# Side-chain changes in a minibinder against a Helicobacter Impact N-terminal domain-containing protein

A phenylalanine that offers a partner both its ring and its backbone marks the site on this target, an Impact N-terminal domain-containing protein from Helicobacter. All structures here are generated by a model, and all effects on binding are predicted from them rather than measured.

Target sequence, possibly one domain of the protein: MKTLASQATKQMPIQAIGSFESKGSKFLSFLFPFAQFNESLSSLKEQHPKAVHFVSASRHYNEYGQILESFDDDKEPRGSSGTPSLNVLRGEELVEVGVVIVRYFGGTLLGVGGLVRAYTNAVQNAIESAKMQGLLVDYIHAETFELQIAYSALSVCEYEAKKLGLCFEKEAFLPFGVQVRVQGEKKYLEMFKTMYNNNFVFIANPK

Starting minibinder, 69 residues: MRYIRLPIEEPDGTRYVFNFVSDDGRTARIEVTRTNADGPRRRNFFLTDAQDFTEEQIMDIFREVARLV

Predicted complex (target, then binder):
């Protein structure tokens, strides 16, 4: 997975811009970090009061480590704009990003096929701009598993977590055990949880 | 196949309708409509790694997508 190198402030919500033009219509695409999606969309609506459509798409991880994808056609014909835009994000394996395409109508109808091509090209051009600027970085989604481990099992669990490349943090020492946070890639975290289920030495408090 | 339609009204009169559909138990589609004084807004969502959803997980997903519409 790849994402945009994010800026530290909300005042810089837009990382890469593309454009496409067809039959007088102009399609301006804005690729930005997902954390700034609502603010970026609102700002673009203020900056482009005469635009006819604000089509959007996004891909991000939720708290369960699932990819949540979304789109909005913003009154374009169904399937002509949001879905093609999302498909470009999917094909580029981008995550923790959103894109908004601002359309100015050029007086000539493009038809559904023309719209699909125009939105696809506009989003591709924003991504190409990000590549040319060196803004795309690798993204690894880390998950967290919190549990209580008996003192007798602590050393074994810490060893096994480190062997799997997981981060193992002792958060609190309790009368009956240690509150621990284990963090890392889903596949290795699931292997660690499997060891937990088979051993019965853990005191689980999963989140 | 799992289908959920959940209408909710907030005290300020804002209304949400959540439509959740999972044909295969692995992926889900969610449509959210929010209606307030400014009119209706609608947004479509997909989950691409959706294993067996608990009711608590579905409600958490609805809360998240309500913030995104």
């Amino acid at each position: 997975m790849k994402t945009l190198a994010s800026q530290a402030t909300k005042q810089m919500p837009i990382q890469a811009i593309g454009s496409f033009e067809s039959k007088g219509s102009k399609f301006l695409s804005f690729l930005f970090p997902f954390a700034q999606f609502n603010e970026s969309l609102s700002s673009l609506k203020e900056q482009h009061p005469k635009a006819v459509h604000f089509v959007s798409a996004s891909r991000h991880y939720n708290e369960y480590g699932q990819i949540l994808e979304s789109f909005d056609d913003d009154k374009e014909p169904r399937g002509s704009s949001g879905t093609p835009s999302l498909n470009v994000l999917r094909g580029e394996e981008l995550v923790e990003v959103g894109v908004v395409i601002v359309r100015y109508f050029g007086g000539t109808l493009l038809g559904v096929g023309g719209l699909v091509r125009a939105y696809t090209n506009a989003v591709q051009n924003a991504i190409e701009s990000a590549k040319m600027q060196g803004l795309l970085v690798d993204y690894i989604h880390a998950e967290t598993f919190e549990l209580q481990i008996a003192y007798s099992a602590l050393s074994v669990c810490e060893y096994e977590a480190k062997k799997l490349g997981l981060c193992f943090e002792k958060e609190a020492f309790l009368p009956f055990g240690v509150q621990v946070r284990v963090q890392g890639e889903k596949k290795y975290l699931e292997m660690f949880k499997t060891m937990y289920n088979n051993n019965f030495v853990f005191i689980a408090n999963p989140k | 196949m799992r289908y959920i339609r959940l209408p909710i009204e907030e005290p300020d009169g804002t209304r949400y309708v959540f439509n959740f559909v999972s044909d295969d138990g692995r992926t889900a589609r969610i449509e959210v409509t929010r209606t307030n004084a400014d009119g209706p807004r609608r947004r479509n969502f997909f989950l691409t790694d959706a294993q067996d959803f608990t009711e608590e997980q579905i409600m958490d997903i609805f809360r998240e997508v309500a913030r995104l519409v």

The binder's fourth strand pairs with a target strand through backbone hydrogen bonds to target Ile67, Glu69 and Phe71, while its helix lies against target Phe34, Tyr64 and Leu68. Each trial alters the template, meaning the best design so far, and is compared with it. Residues belong to the binder unless marked as the target's.

Trial 1. Arg41Lys, Arg43Met and Arg67Glu make predicted binding much weaker. In the template, strand residue Arg43 rests against target Phe37 and Phe71 and hydrogen-bonds to target Ser56 and Ser70. Arg41 lies near the like charge of target Lys45, and Arg67 on the helix has a backbone hydrogen bond to target Asn38. The variant sits differently, with none of the new residues in stable contact.

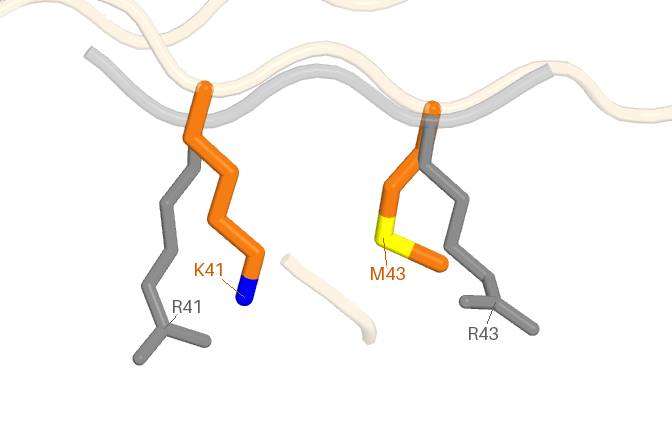
Arg43Met and Arg41Lys, with the template overlaid on this trial's pose; old side chains are gray, new ones orange, and target residues, when near enough to draw, blue. In every panel, a dashed line is a polar contact in that particular model; the discussion ignores those that don't recur across predictions.

Trial 2. Arg43Ser, Gln57Met and Ile61His are expected to reduce affinity greatly. The short serine only grazes target Phe71, and helix position 57 loses its packing against target Tyr64. Further along the helix, His61 reaches that tyrosine and hydrogen-bonds to target Gln66, apparently too little to compensate.

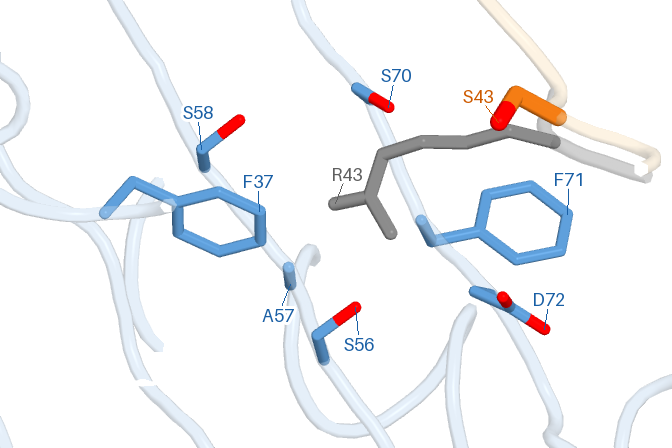
Arg43Ser beside target Phe37, Ser56, Ser70 and Phe71.

Trial 3. With Phe45Leu, Phe46Met and Ala50Tyr, the design is far less likely to bind, by the model. On the strand, Leu45 keeps target Leu68 but loses target Ser70, while Met46 keeps its backbone bond but gives up packing against target Phe71 and Leu86. Tyr50 in the following loop finds no lasting partner. The smaller strand side chains may cover the site less well, despite a new salt bridge from Glu31 to target Arg78.

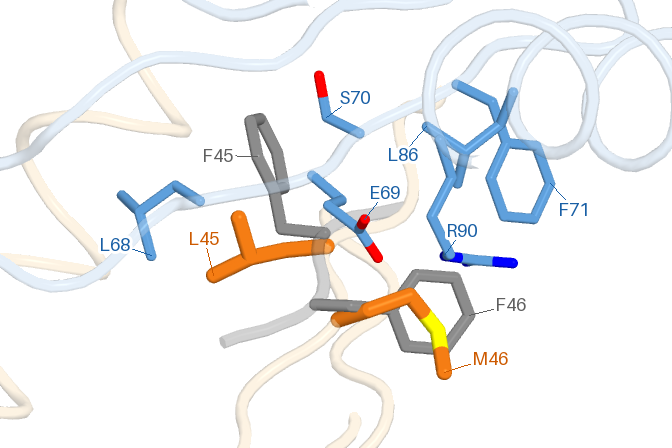
Phe46Met and Phe45Leu with target Leu68, Glu69, Ser70, Phe71 and Leu86.

Trial 4. Arg43Lys, Ile61Ser and Glu64Ser leave predicted binding far weaker. In the template's helix, Glu64 hydrogen-bonds to target His60 and lies against target Asn62 and Leu68, a reach that serine probably cannot match. The variant cannot be placed reliably, however, so its contacts offer no explanation.

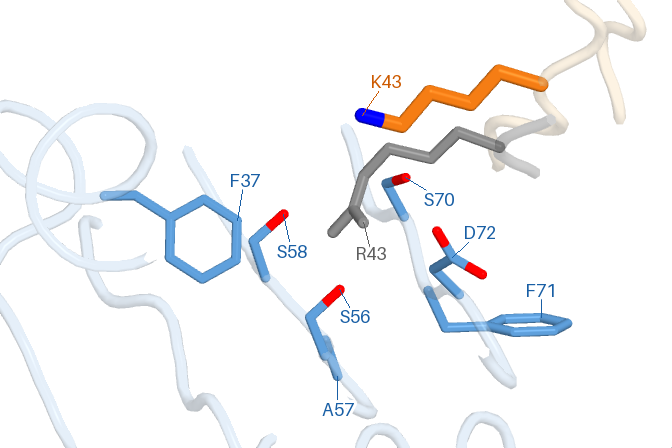
Arg43Lys with target Phe37, Ser56, Ser70 and Phe71.

Trial 5. Arg43Ser, Leu47Asp and Glu64Asn are expected to reduce affinity. The binder shifts, and all three positions lose their hold on the target. Strand residue Leu47 normally meets target Leu68, and placing a carboxylate against that nonpolar side chain is plausibly part of the cost.

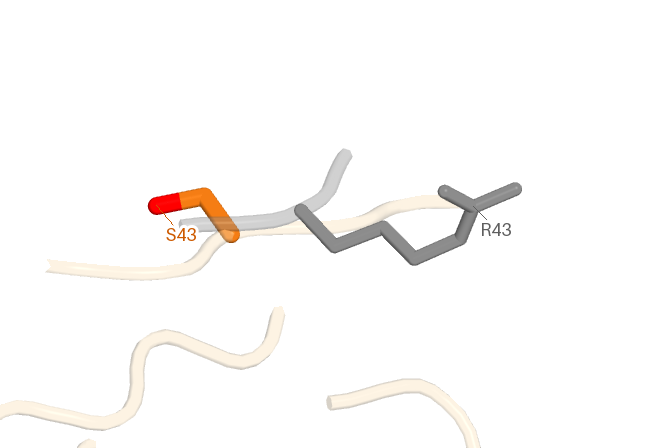
Arg43Ser, with the template overlaid on this trial's pose.

Trial 6. After Arg41Leu and Glu64Asp, predicted binding is much weaker. Leucine removes a positive charge near target Lys45, and aspartate keeps the charge of Glu64 on a shorter side chain. Length may therefore matter at position 64, but the model finds no dependable placement, and either change could be responsible.

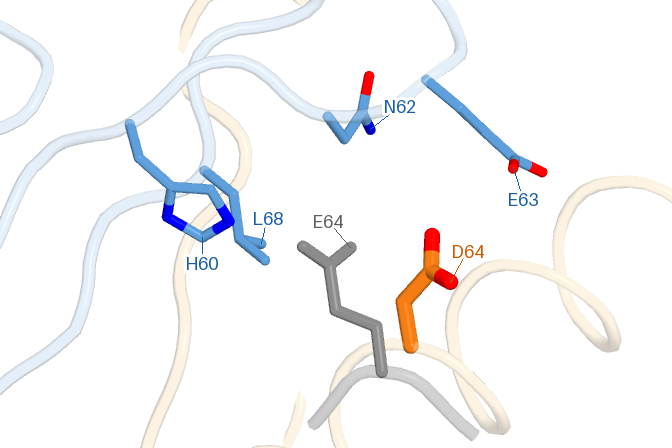
Glu64Asp with target His60, Asn62, Glu63 and Leu68.

Trial 7. Arg43Met and Phe46Val are expected to enhance affinity, and both enter the template. Met43 only brushes target Ser70 and Phe71, while Val46 keeps the backbone bond to target Glu69 without the ring's packing. These losses do not explain the gain, though valine's preference for strands may steady the pairing. Glu31, on the third strand, gains a salt bridge to target Arg78, but trial 3 shows that this alone is insufficient.

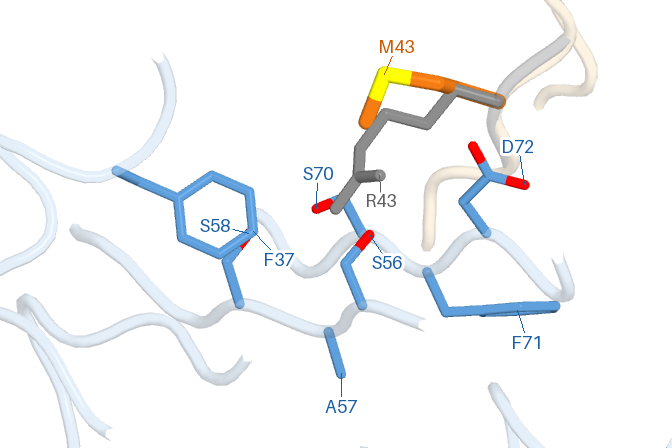
Arg43Met with target Phe37, Ser56, Ser70, Phe71 and Asp72.

Trial 8. Glu31Trp, Asp49Ile and Asp60Tyr make the design much less likely to bind, by the model. The binder moves, losing the salt bridge to target Arg78, the light touch of loop residue Asp49 on target Gln66 and Ile67, and the packing of helix residue Asp60 against target Tyr64. Bulky, uncharged side chains may suit these partly polar surroundings poorly.

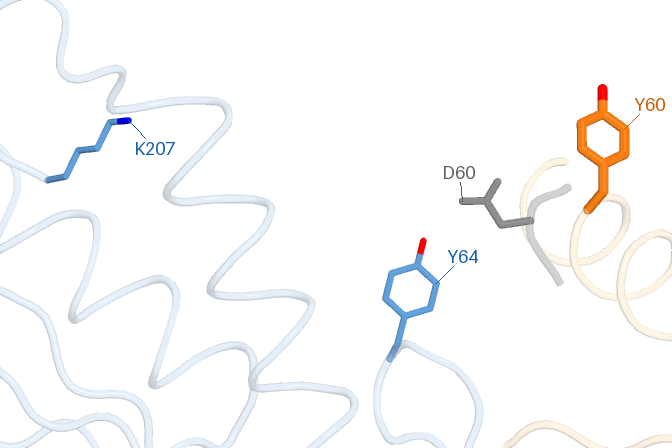
Asp60Tyr with target Tyr64 and Lys207.

Trial 9. With Leu47Ser and Asp60Tyr, predicted binding is far weaker. Serine would probably leave a gap where Leu47 fits against target Gln66 and Leu68, and tyrosine might crowd target Tyr64. No trustworthy pose is available to check either idea.

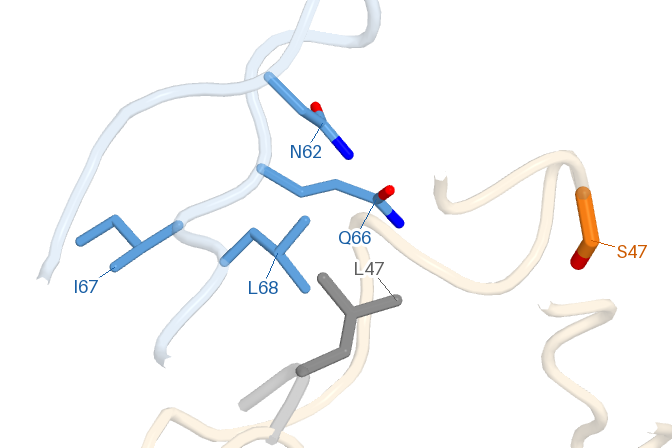
Leu47Ser, overlaid on the template's pose, with target Asn62, Gln66, Ile67 and Leu68.

Trial 10. Leu47Ile, Asp49His and Ala50Thr are expected to reduce affinity sharply. The original residues, at the strand's end and in the next loop, lie along target Gln66 to Leu68. The variant adopts another position in which none of the replacements stays in contact, suggesting that this stretch is sensitive to side-chain shape.

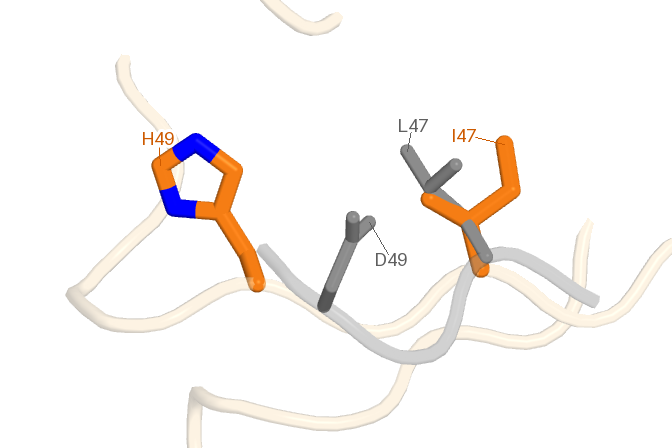
Leu47Ile and Asp49His, with the template overlaid on this trial's pose.

Trial 11. Ala50Val, Phe53Met and Leu68Met give stronger predicted binding and are carried forward. On the helix, Met68 settles against target Phe34, which leucine only skims; a flexible, sulfur-containing side chain often suits an aromatic ring. Loop residues Val50 and Met53 touch target Gln66 lightly. Nearby, Thr48 and Asp49 gain backbone hydrogen bonds to that glutamine, and Thr48 adds one to the backbone of target Ile67. Either region could supply the gain.

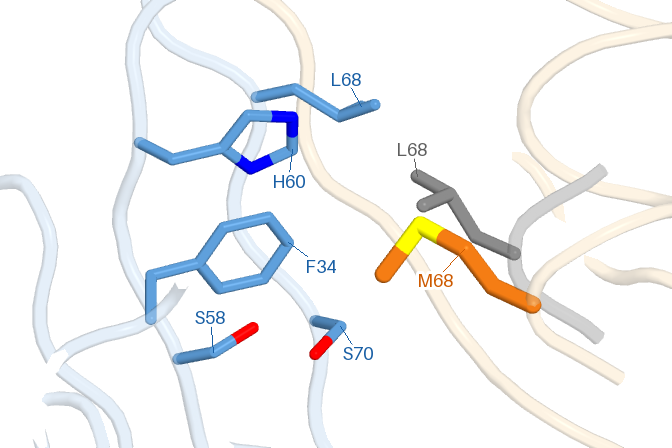
Binder Leu68Met with target Phe34, His60 and Leu68.

Trial 12. Leu47Phe, Val50Asp and Met53Leu leave the design far less likely to bind, by the model. Phe47 retains target Leu68, but all three positions lose target Gln66. The hydrogen bonds from Thr48 to target Ile67 and from Asp49 to target Gln66 also disappear, suggesting that this end of the strand pairing frays.

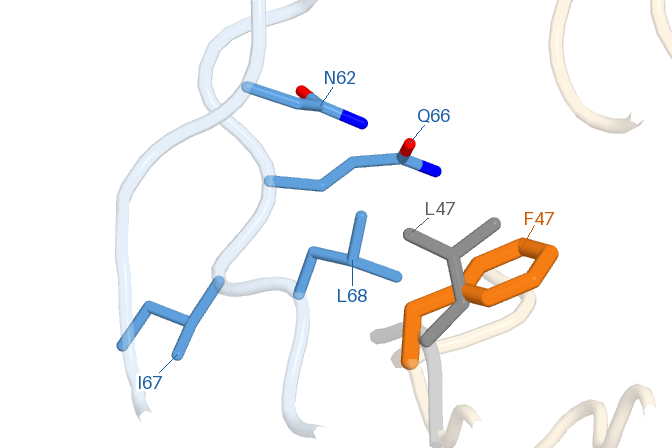
Leu47Phe with target Asn62, Gln66, Ile67 and Leu68.

Trial 13. For Asn44Tyr, Glu64Thr and Met68Thr, predicted binding is weaker. Tyr44 preserves the strand's pairing with target Phe71 and adds packing and a hydrogen bond to target Arg78. The short threonines, however, lose their positions' contacts with target His60, Leu68 and Phe34, which seems to outweigh the addition.

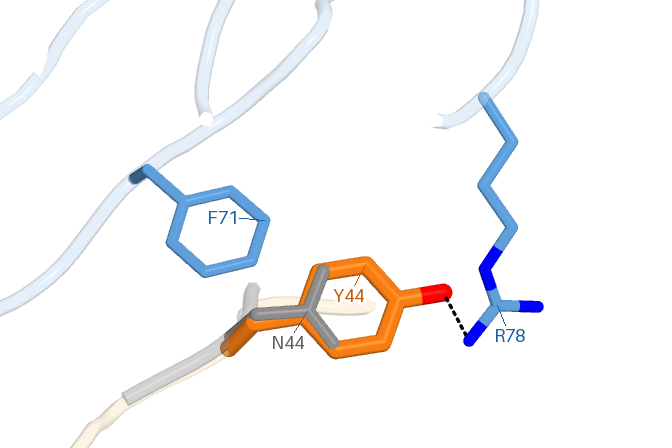
Asn44Tyr with target Phe71 and Arg78.

Trial 14. Asn44Phe, Leu47Tyr and Ile61Asn are expected to reduce affinity. Phe44 reaches target Arg78 and Tyr47 keeps the leucine's partners, but Asn61 leaves target Tyr64, and the hydrogen bonds gained in trial 11 are lost. As in trial 12, a ring at position 47 may disturb the neighboring backbone.

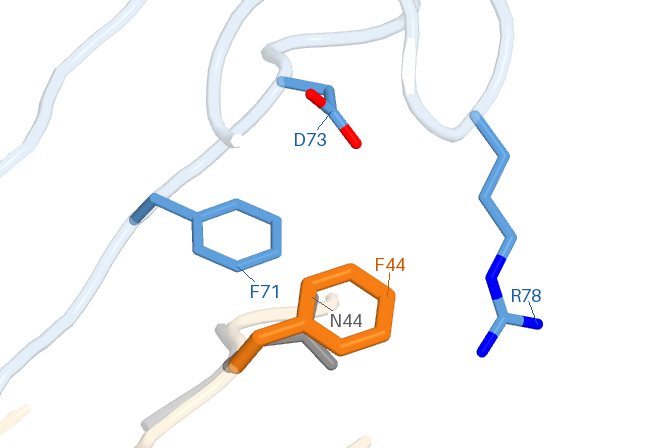
Asn44Phe with target Phe71, Asp73 and Arg78.

Trial 15. Asn44Asp, Thr48Ser and Ile61Thr make the design more likely to bind, by the model, and join the template. Asp44 keeps the contacts with target Phe71, and Ser48 keeps the threonine's hydrogen bonds without its packing against target Ile67. Thr61 trades target Tyr64 for a faint contact with target Asn62. The contacts do not account for the gain, although Asp44 may complement the charge of nearby target Arg78.

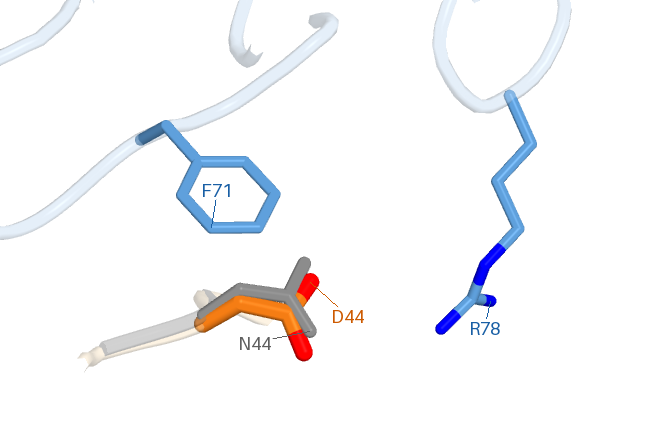
Asn44Asp with target Phe71 and Arg78.

Trial 16. Tyr3Lys, Arg63Ala and Arg67Glu leave predicted binding essentially unchanged, and the template stands. Position 3 on the first strand and position 63 on the helix have no stable target contact, and position 67 only grazes target Asn38 with either charge. Their peripheral location probably explains the tolerance.

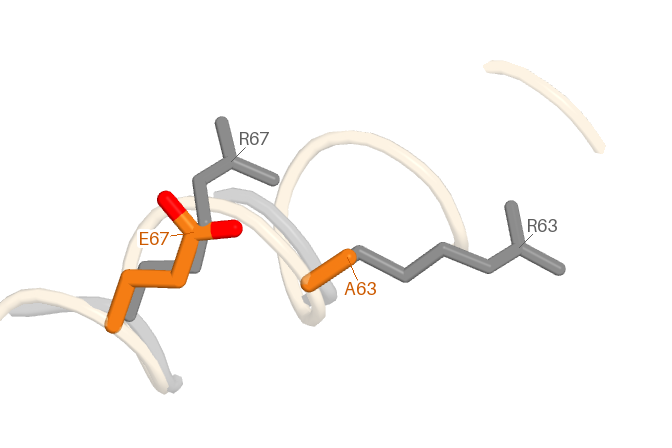
Arg67Glu and Arg63Ala, with no target residue near enough to draw.

The best design comes from trial 15, and its predicted binding is much stronger than that of the starting design, with a confidently modelled interface. It carries Arg43Met, Asn44Asp, Phe46Val, Thr48Ser, Ala50Val, Phe53Met, Ile61Thr and Leu68Met.

Final sequence: MRYIRLPIEEPDGTRYVFNFVSDDGRTARIEVTRTNADGPRRMDFVLSDVQDMTEEQIMDTFREVARMV

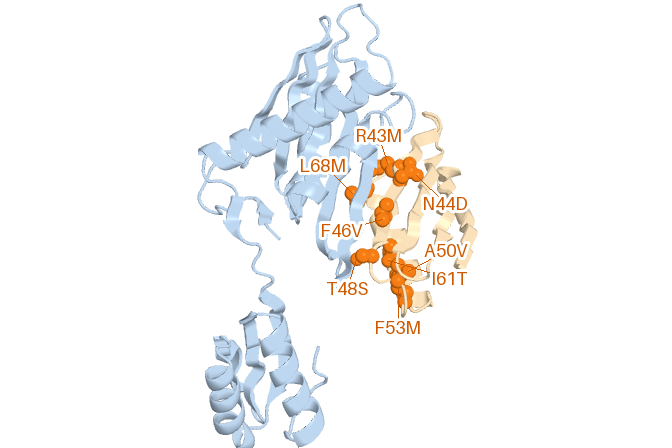
The final complex, with the target pale blue, the binder pale orange and side chains that differ from the start as orange spheres.

Because every trial combines changes, preferences at single positions remain inferences. The predictions favor a strand whose backbone at positions 44, 46 and 48 pairs with target Phe71, Glu69 and Ile67, where modest side chains such as aspartate, valine and serine suffice. Between them, the nonpolar Phe45 and Leu47 cover target Leu68. On the helix, they favor Gln57 and Asp60 against target Tyr64, a glutamate at 64 long enough to reach target His60, and methionine at 68 against target Phe34. Salt bridges from Glu31 to target Arg78 and from Arg41 to target Asp72 complete the modelled interface. The predictions disfavor designs that replace Leu47 with polar, beta-branched or aromatic residues, shorten Glu64, put tyrosine at 60, or loosen the hydrogen bonds around target Gln66 and Ile67.